The target, a pentatricopeptide repeat-containing protein from a flowering plant (possibly just one domain), had this sequence: MHEIGFRLDEFTLGSILRGCAGLKALIPGKQFHCYIMKSGFDGNLVVGSSLAHMYMKCGFVEKGERVIKGMPVHNVVACNTLIAGGAQNGCSEEVVDQYNLMKIAGFRPDKITFVTVISSCSELATLGQGQQIHAEAIKFGVASVVSMVSSLISMYSRCGCLEDSITAFLKCEDADVVL

The starting design, a 77-residue minibinder, had this one: MKYTEDEEFLMKVMVKASKILMIGREENPDYDIDEEKAYEIAFDFVKSVAKSKGMSLDFFEGNPKEMFEEAYDYLNQ

Modelled complex:
């Protein structure tokens, strides 16, 4: 009876798993992981991302990585959607966590991803993560565009990192912003 | 001359940083900072530059938006 008329949907499972992540409730999280596998949600992007996030918050990085790597095509768009949703809801720590999961899964961030994640590092004042993401943006060739420079100035100024803030400012590609 | 060379330099930095932050707001809706915060961040950057170069900020008056407006008007006269 419970399997036919009372199946949990992807949004309810996502909410439950986010609750498990916030409470670091690994045992309930593992029980819902079993339910997900039995119910055919194991390839669902919303559920899979929430499940990976739960494992990461509970300290089980390897399990979180396996879940992300098993997710289907369209993961870049869905990852960007989760990152944007987290940012819009003021969930800056979750934004950075989702970015790190995106990288583990081997998906390439785009300019909007980098801007969003750097803004979250600014809100968290997490210099180390911000510097790492800045270095990755340089490798992707997006660190000099105006929107990225705006995010970097904000982050480095909030973190008190003068030299890096000045460097980002000086490297801005916009021709009408000349020193 | 109303402002010293150091003051004109800091005014140019204030205008440039403010423009960068305003363009960043417009181009990325997920980068949601309000206008007043953007000017505050720009002025925080100017403070860092001034400290690095040993320059005074005493000539700047009012809130950061007003500082931008004074600098912009002066540099475009």
């Amino acid at each position: 009876m419970h399997e036919i008329g009372f199946r949990l949907d992807e949004f309810t499972l996502g909410s439950i798993l986010r609750g498990c992540a916030g409470l670091k409730a690994l045992i309930p999280g593992k029980q819902f992981h079993c339910y997900i596998m039995k119910s055919g949600f194991d390839g669902n992007l919303v559920v899979g991302s929430s499940l990976a996030h739960m494992y990461m918050k509970c300290g089980f990085v390897e399990k979180g990585e396996r879940v992300i790597k098993g997710m289907p095509v369209h993961n870049v768009v869905a990852c960007n959607t989760l990152i944007a949703g987290g940012a819009q809801n003021g969930c800056s720590e979750e934004v950075v966590d989702q970015y790190n999961l995106m990288k583990i899964a081997g998906f390439r961030p785009d300019k909007i991803t980098f801007v969003t994640v750097i803004s979250s590092c600014s809100e968290l004042a997490t210099l180390g993560q911000g510097q790492q993401i800045h270095a990755e943006a340089i490798k992707f060739g997006v660190a000099s565009v105006v929107s990225m420079v705006s995010s970097l100035i904000s982050m480095y100024s909030r973190c008190g990192c003068l030299e890096d803030s000045i460097t980002a400012f000086l490297k801005c590609e916009d021709a009408d912003v000349v020193l | 001359m109303k402002y010293t060379e150091d003051e004109e330099f800091l005014m140019k930095v204030m205008v440039k940083a403010s423009k960068i932050l305003m363009i960043g707001r417009e181009e990325n809706p997920d980068y949601d900072i309000d206008e007043e915060k953007a000017y505050e961040i720009a002025f925080d950057f100017v403070k860092s530059v001034a400290k690095s170069k040993g320059m005074s900020l005493d000539f700047f008056e009012g809130n950061p938006k007003e500082m931008f407006e004074e600098a912009y008007d002066y540099l475009n006269q």

The site was mostly helical. The binder's first helix lay against target V146, V149, S150 and F169, and its second against target I153, S154, L162 and I166. The loop between them reached toward target A84, Q88, V115 and S119. All structures and binding effects described here, however plausible, were only predicted and never measured. Each step changed binder residues in the parent sequence, the best design up to that point.

The first step combined I20→A, D30→Y and Y31→N. In the first helix, I20 had rested on target V149, S150, F169 and C172. In the loop, D30 had hydrogen-bonded to target Q88, and Y31 to the backbone of target S150. The variant was predicted to bind more weakly, and no reliable pose emerged. Alanine may have left a largely hydrophobic pocket underfilled, though the loop changes could also have contributed.

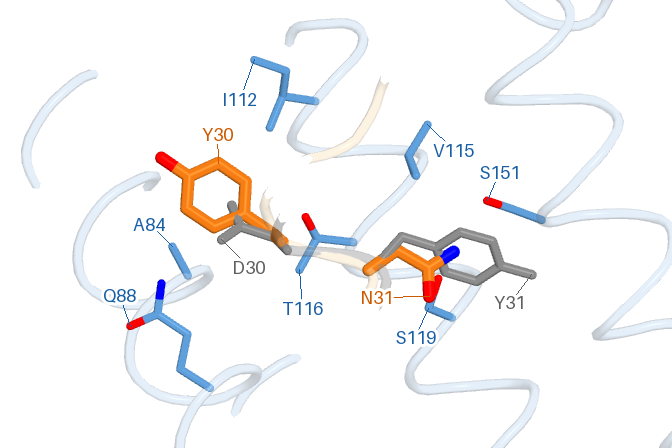
D30→Y and Y31→N are overlaid on the parent's pose near target A84, Q88 and S119, with old side chains gray, new ones orange and target residues blue. In every panel, a dashed line is a polar contact in that particular model; the text goes by what most predictions agree on, which may be fewer bonds.

Next came K16→W, where the first-helix lysine had leaned on target F169 and V177, and N28→V, where the loop asparagine had met target V115. The pair underperformed in silico. With the binder's placement uncertain, the contacts offered no explanation, but adding hydrophobicity beside hydrophobic residues had not been enough.

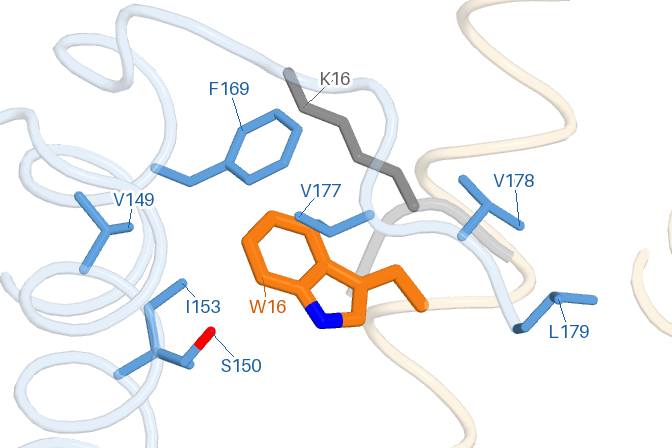
K16→W is shown with target F169, V177, V178 and L179.

D44→Y and F45→W altered the second helix. D44 had no lasting target contact, whereas F45 sat among target I153, S165, I166 and F169. The result was a predicted loss, with no dependable model of the complex. Tryptophan was possibly too large for the space that held phenylalanine, although its effect was not separated from the tyrosine's.

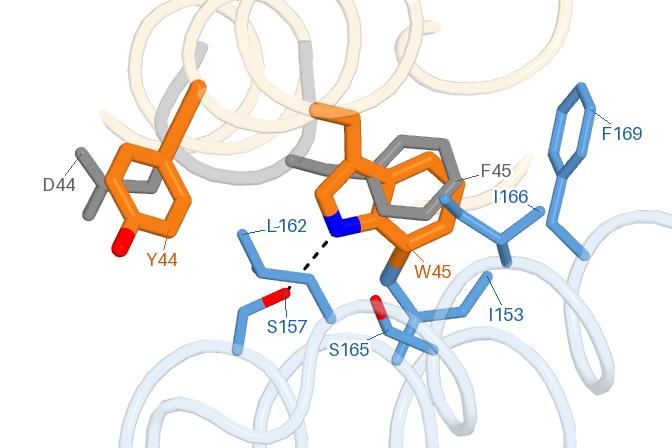
F45→W and D44→Y appear with target I153, L162, I166 and F169.

A17→G and I20→Y followed in the first helix, where A17 had grazed target F169 and I20 had occupied the pocket beside it. These changes were predicted to diminish binding and left the pose unresolved. Glycine tends to destabilize helices, and tyrosine may have crowded the pocket.

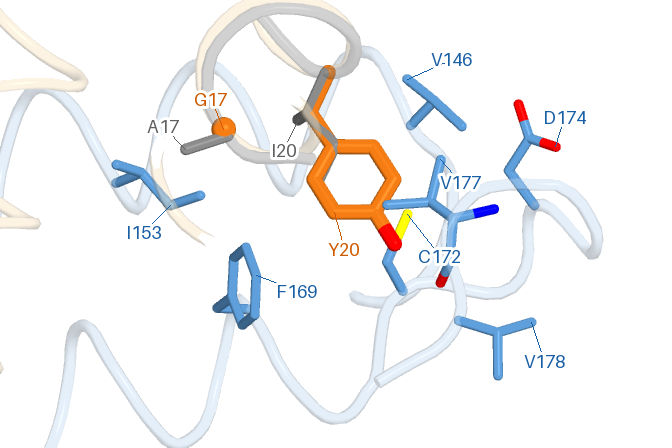
I20→Y and A17→G are laid onto the parent's pose near target V146, F169 and C172.

The same positions, both near target F169, then became A17→L and I20→E, together with V49→A at a second-helix contact with target I166. This design was predicted to bind worse and could not be placed with confidence. Burying a carboxylate among nonpolar groups is costly, making E20 a plausible cause, though not the only one.

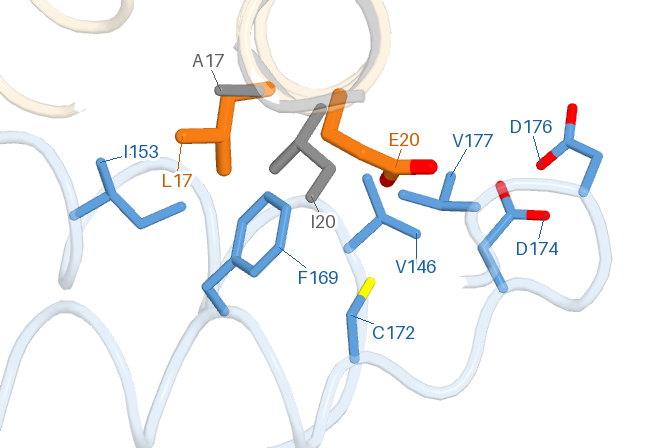
I20→E and A17→L are superimposed on the parent's pose beside target I153, F169 and C172.

Another step paired L21→M in the first helix with D32→I in the loop. L21 had touched target S150, while D32 had no consistent partner. A large predicted gain made this the new parent sequence. M21 still met target S150, and I32 brushed target Q88. Binder V13 and A17 now packed against target F169, whose backbone accepted a hydrogen bond from binder K16. Flexible methionine may have let the helix settle more snugly, but neither change was tested alone.

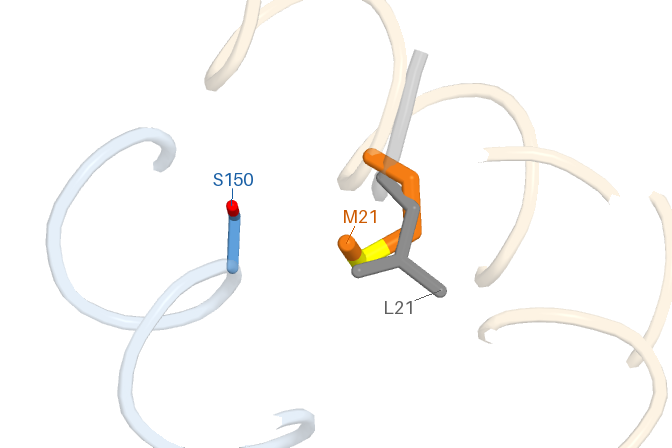
L21→M is shown beside target S150.

M21→L then restored the leucine next to target S150, alongside N28→D and Y31→D, whose old loop residues had contacted target V115 and S119, respectively. The variant was predicted to bind far more weakly and had no trustworthy pose. This fitted a preference for methionine at 21, but the two added charges confounded the comparison.

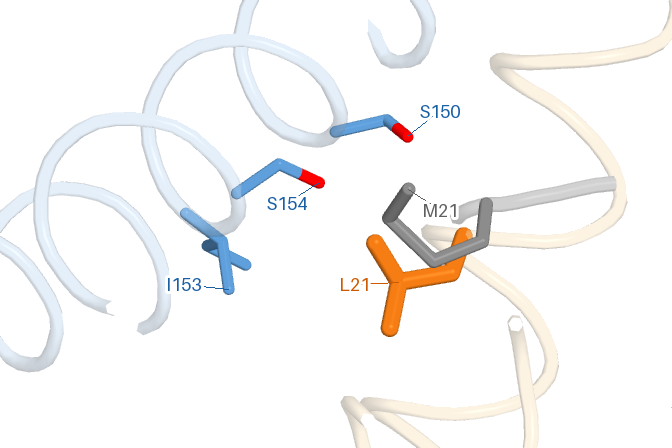
M21→L is shown with target S150, I153 and S154.

K19→V and M21→D replaced first-helix residues that had lain against target V177 and S150, respectively. A large predicted loss followed. V19 reached target A175 and V178, and binder K16 gained a salt bridge to target D176, but D21 only skimmed target S150. Binder A17 lost target F169, I20 lost target V177, and D30 lost its hydrogen bond to target Q88. The new salt bridge apparently could not offset the disturbed packing.

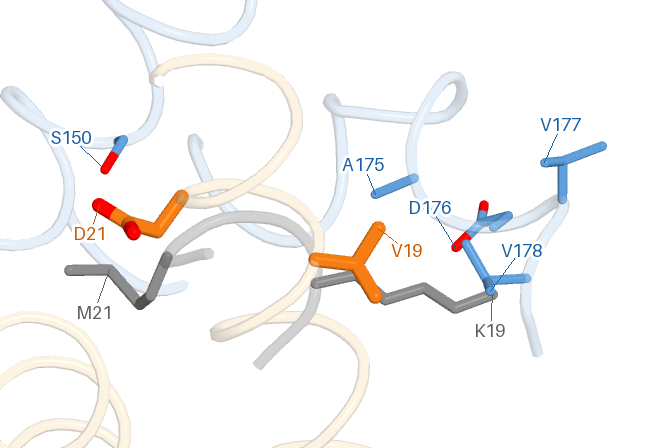
K19→V and M21→D appear with target S150, A175, V177 and V178.

With M21→V and F45→Y, one step altered both the contact with target S150 and the ring nestled among target I153, I166 and F169. It underperformed badly in silico, yielding no credible arrangement of the two proteins. Valine lacks methionine's reach, and tyrosine may have pushed a hydroxyl into a mostly nonpolar space.

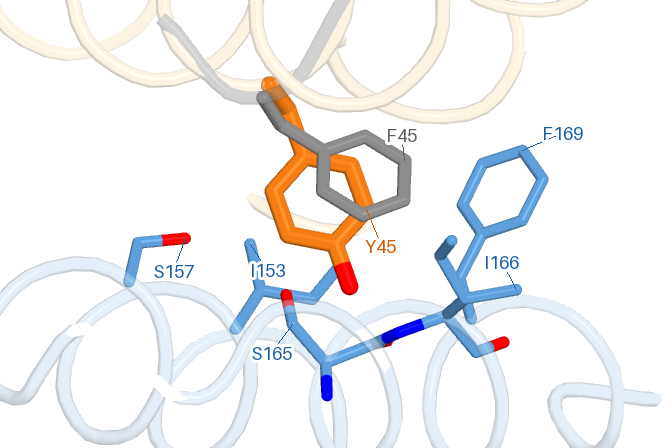
F45→Y is overlaid on the parent's pose among target I153, S165, I166 and F169.

K19→F, E27→L and V49→N came next. K19 had touched target V177, E27 in the first helix had formed a salt bridge with target K111, and V49 had covered target I166. The design was predicted to bind much worse, and its position was uncertain. Losing the charge pair or putting a polar amide against isoleucine might each have been responsible.

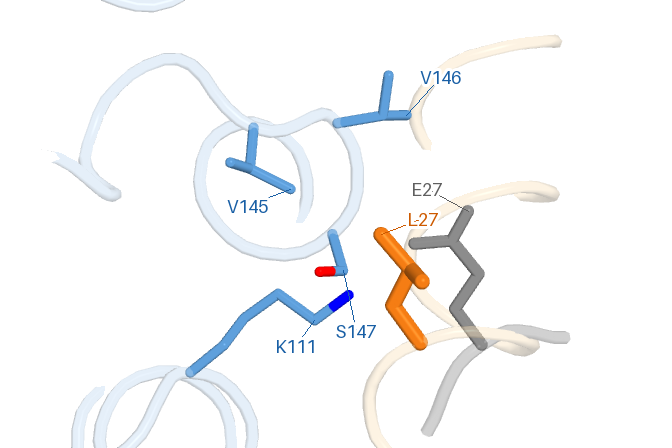
E27→L is laid onto the parent's pose near target K111, V146 and S147.

The following step made I23→K in the first helix, and D30→Y and I33→R in the loop. I23 had contacted target V146, D30 had hydrogen-bonded to target Q88, and I33 had no regular partner. Together they were predicted to boost binding, and all entered the parent sequence. K23 kept target V146 and added salt bridges to target D174 and D176. Y30 lay against target Q88, R33 found no stable contact, and binder M21 reached target I153. Lysine seemed well suited here, since its hydrocarbon stem can cover a valine while its charged tip meets aspartates, although the credit remained shared.

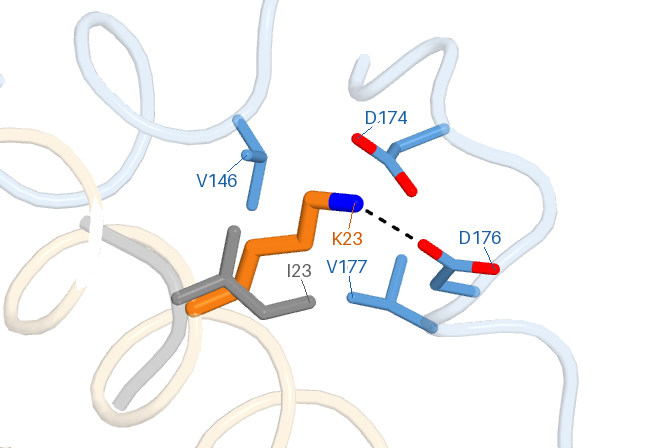
I23→K is shown with target V146, D174, D176 and V177.

I20→Q and E27→K were then tried. By now I20 was surrounded by target V146, V149, S150, I153, F169, C172 and V177, while E27 sat near the like charge of target D174. Binding was predicted to be far weaker, and no convincing pose was found. Any relief of repulsion was probably outweighed by placing a polar amide in the pocket.

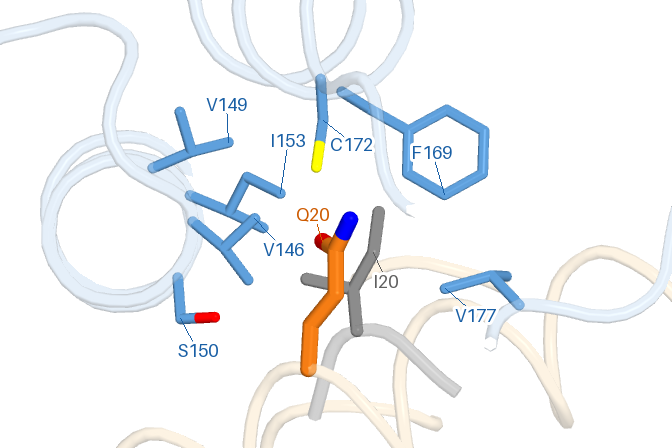
I20→Q appears among target V146, V149, I153, F169 and C172.

V13→L and F45→N both involved neighbors of target F169, with F45 also touching target I153, S165 and I166. The outcome was a large predicted loss. First-helix L13 kept its contact, but N45 exchanged the ring's packing for a hydrogen bond to target S165. Binder I20 also lost target V149, and binder K37 came near the like charge of target R158. The hydrogen bond was likely a poor substitute for buried hydrophobic surface.

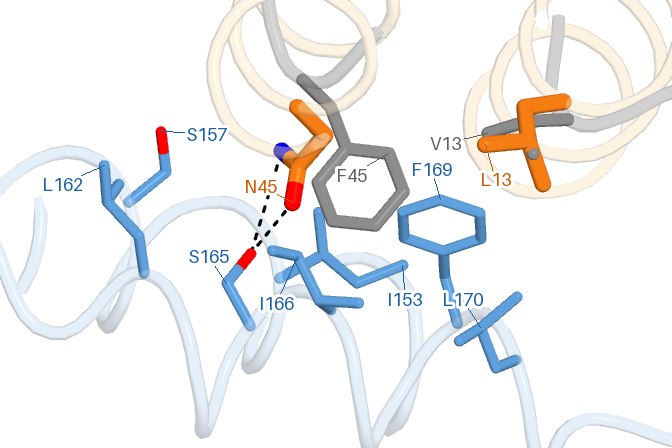
F45→N and V13→L are shown with target I153, S165, I166 and F169.

I20→F, K23→F and E27→I changed the pocket isoleucine, the lysine paired with target D174 and D176, and the glutamate near target D174. These were predicted to diminish binding sharply, with no reliable bound structure. Phenylalanine could not form lysine's salt bridges at 23, and may have been the wrong shape at 20.

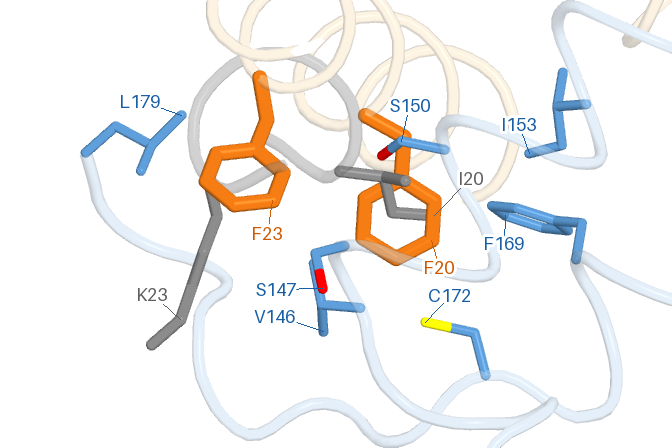
I20→F and K23→F appear near target V146, S150, F169 and C172.

M21→I and V49→E replaced a contact with target S150 and I153 and another with target I166. This variant was predicted to bind far worse, and its pose stayed undetermined. Branched isoleucine may not have followed methionine's path, and charged glutamate was an unlikely partner for target I166.

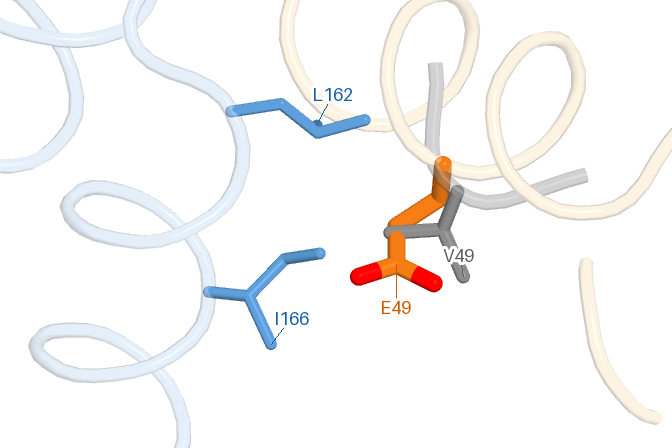
V49→E is shown beside target L162 and I166.

Y31→E in the loop was combined with S48→Q in the second helix. Y31 had packed against target S119, S150 and S151 and hydrogen-bonded to the backbone of the latter two, while S48 had touched target L162. The design was predicted to bind more tightly and became the parent sequence. E31 made no persistent target contact, but Q48 kept target L162, binder F45 now reached it too, and binder R33 hydrogen-bonded to target S154. Removing the ring may have let the loop and second helix settle differently. Despite its contacts, Y31 was dispensable in this setting.

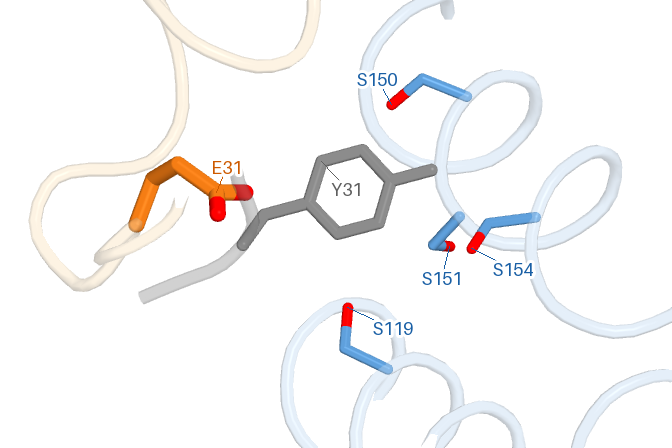
Y31→E is shown with target S119, S150, S151 and S154.

K16→V and I41→N altered a first-helix contact with target F169 and a second-helix contact with target S154. They underperformed in silico. V16 touched target F169 and V178, N41 hydrogen-bonded to target S154, and loop residues Y30 and I32 picked up target V77 and K57. However, binder V13 and A17 left target F169, and I20 left target V146. The binder seemed to have shifted at the expense of its central packing.

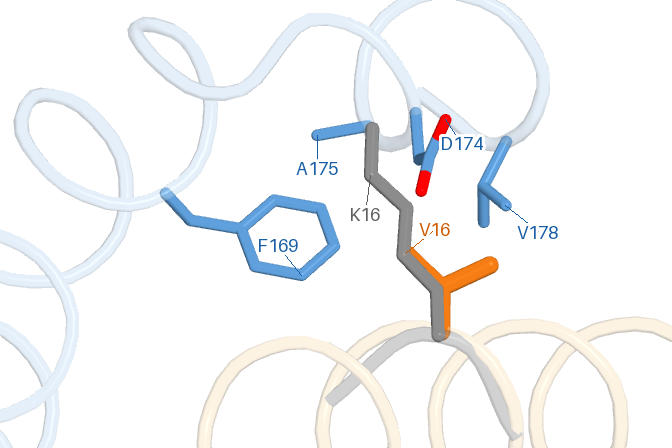
K16→V is shown near target F169, A175 and V178, with the old binder laid onto the new pose.

K16→Q, K19→Y and S52→L made up another step. K16 had rested on target F169, K19 had touched target V177 and hydrogen-bonded to the backbone of target V178, and second-helix S52 had grazed target L162. The variant was predicted to bind worse. Q16 and Y19 hydrogen-bonded to the backbone of target A175 and D174, respectively, and L52 packed against target L162. Yet binder V13 and A17 again lost target F169, and I20 lost target V177, suggesting that new peripheral contacts did not repay a loosened center.

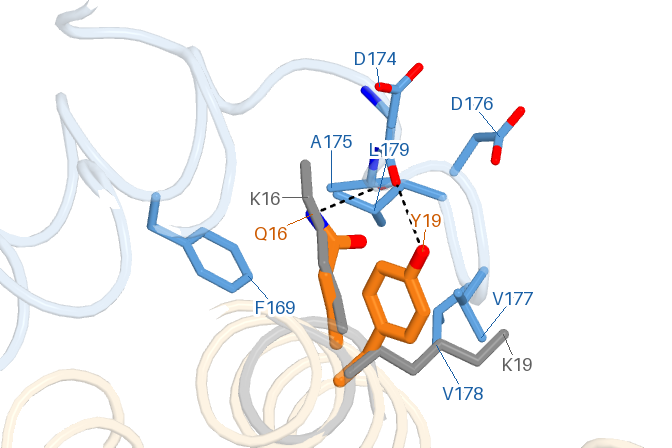
K16→Q and K19→Y appear with target F169, D174, A175 and V177.

The best design overall carried L21→M, I23→K, D30→Y, Y31→E, D32→I, I33→R and S48→Q. It was predicted to bind far better than the start, with a confidently modelled interface.

Its sequence was: MKYTEDEEFLMKVMVKASKIMMKGREENPYEIRDEEKAYEIAFDFVKQVAKSKGMSLDFFEGNPKEMFEEAYDYLNQ

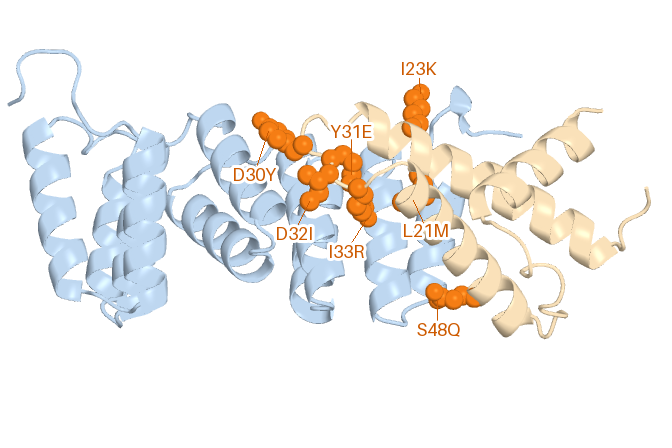
The whole final complex is shown with the target pale blue, the binder pale orange and the side chains that differ from the start as orange spheres.

Because the changes always came in groups, preferences at single positions remained inferences. The predictions favored a hydrophobic center around target V149, I153, I166 and F169, filled by isoleucine at binder position 20, phenylalanine at 45 and valine at 49, with binder V13, K16 and A17 lying against target F169. They also favored flexible methionine at 21 beside target S150, lysine at 19 along target V177 and V178, and lysine at 23 facing target D174 and D176. The loop was more accommodating, accepting Y30, E31, I32 and R33, and the second helix accepted Q48 next to target L162. What the predictions argued against was shrinking, enlarging or adding polarity to the side chains at 20 and 45, placing small or polar residues at 49, and gaining contacts at the edge while pulling the first helix off target F169.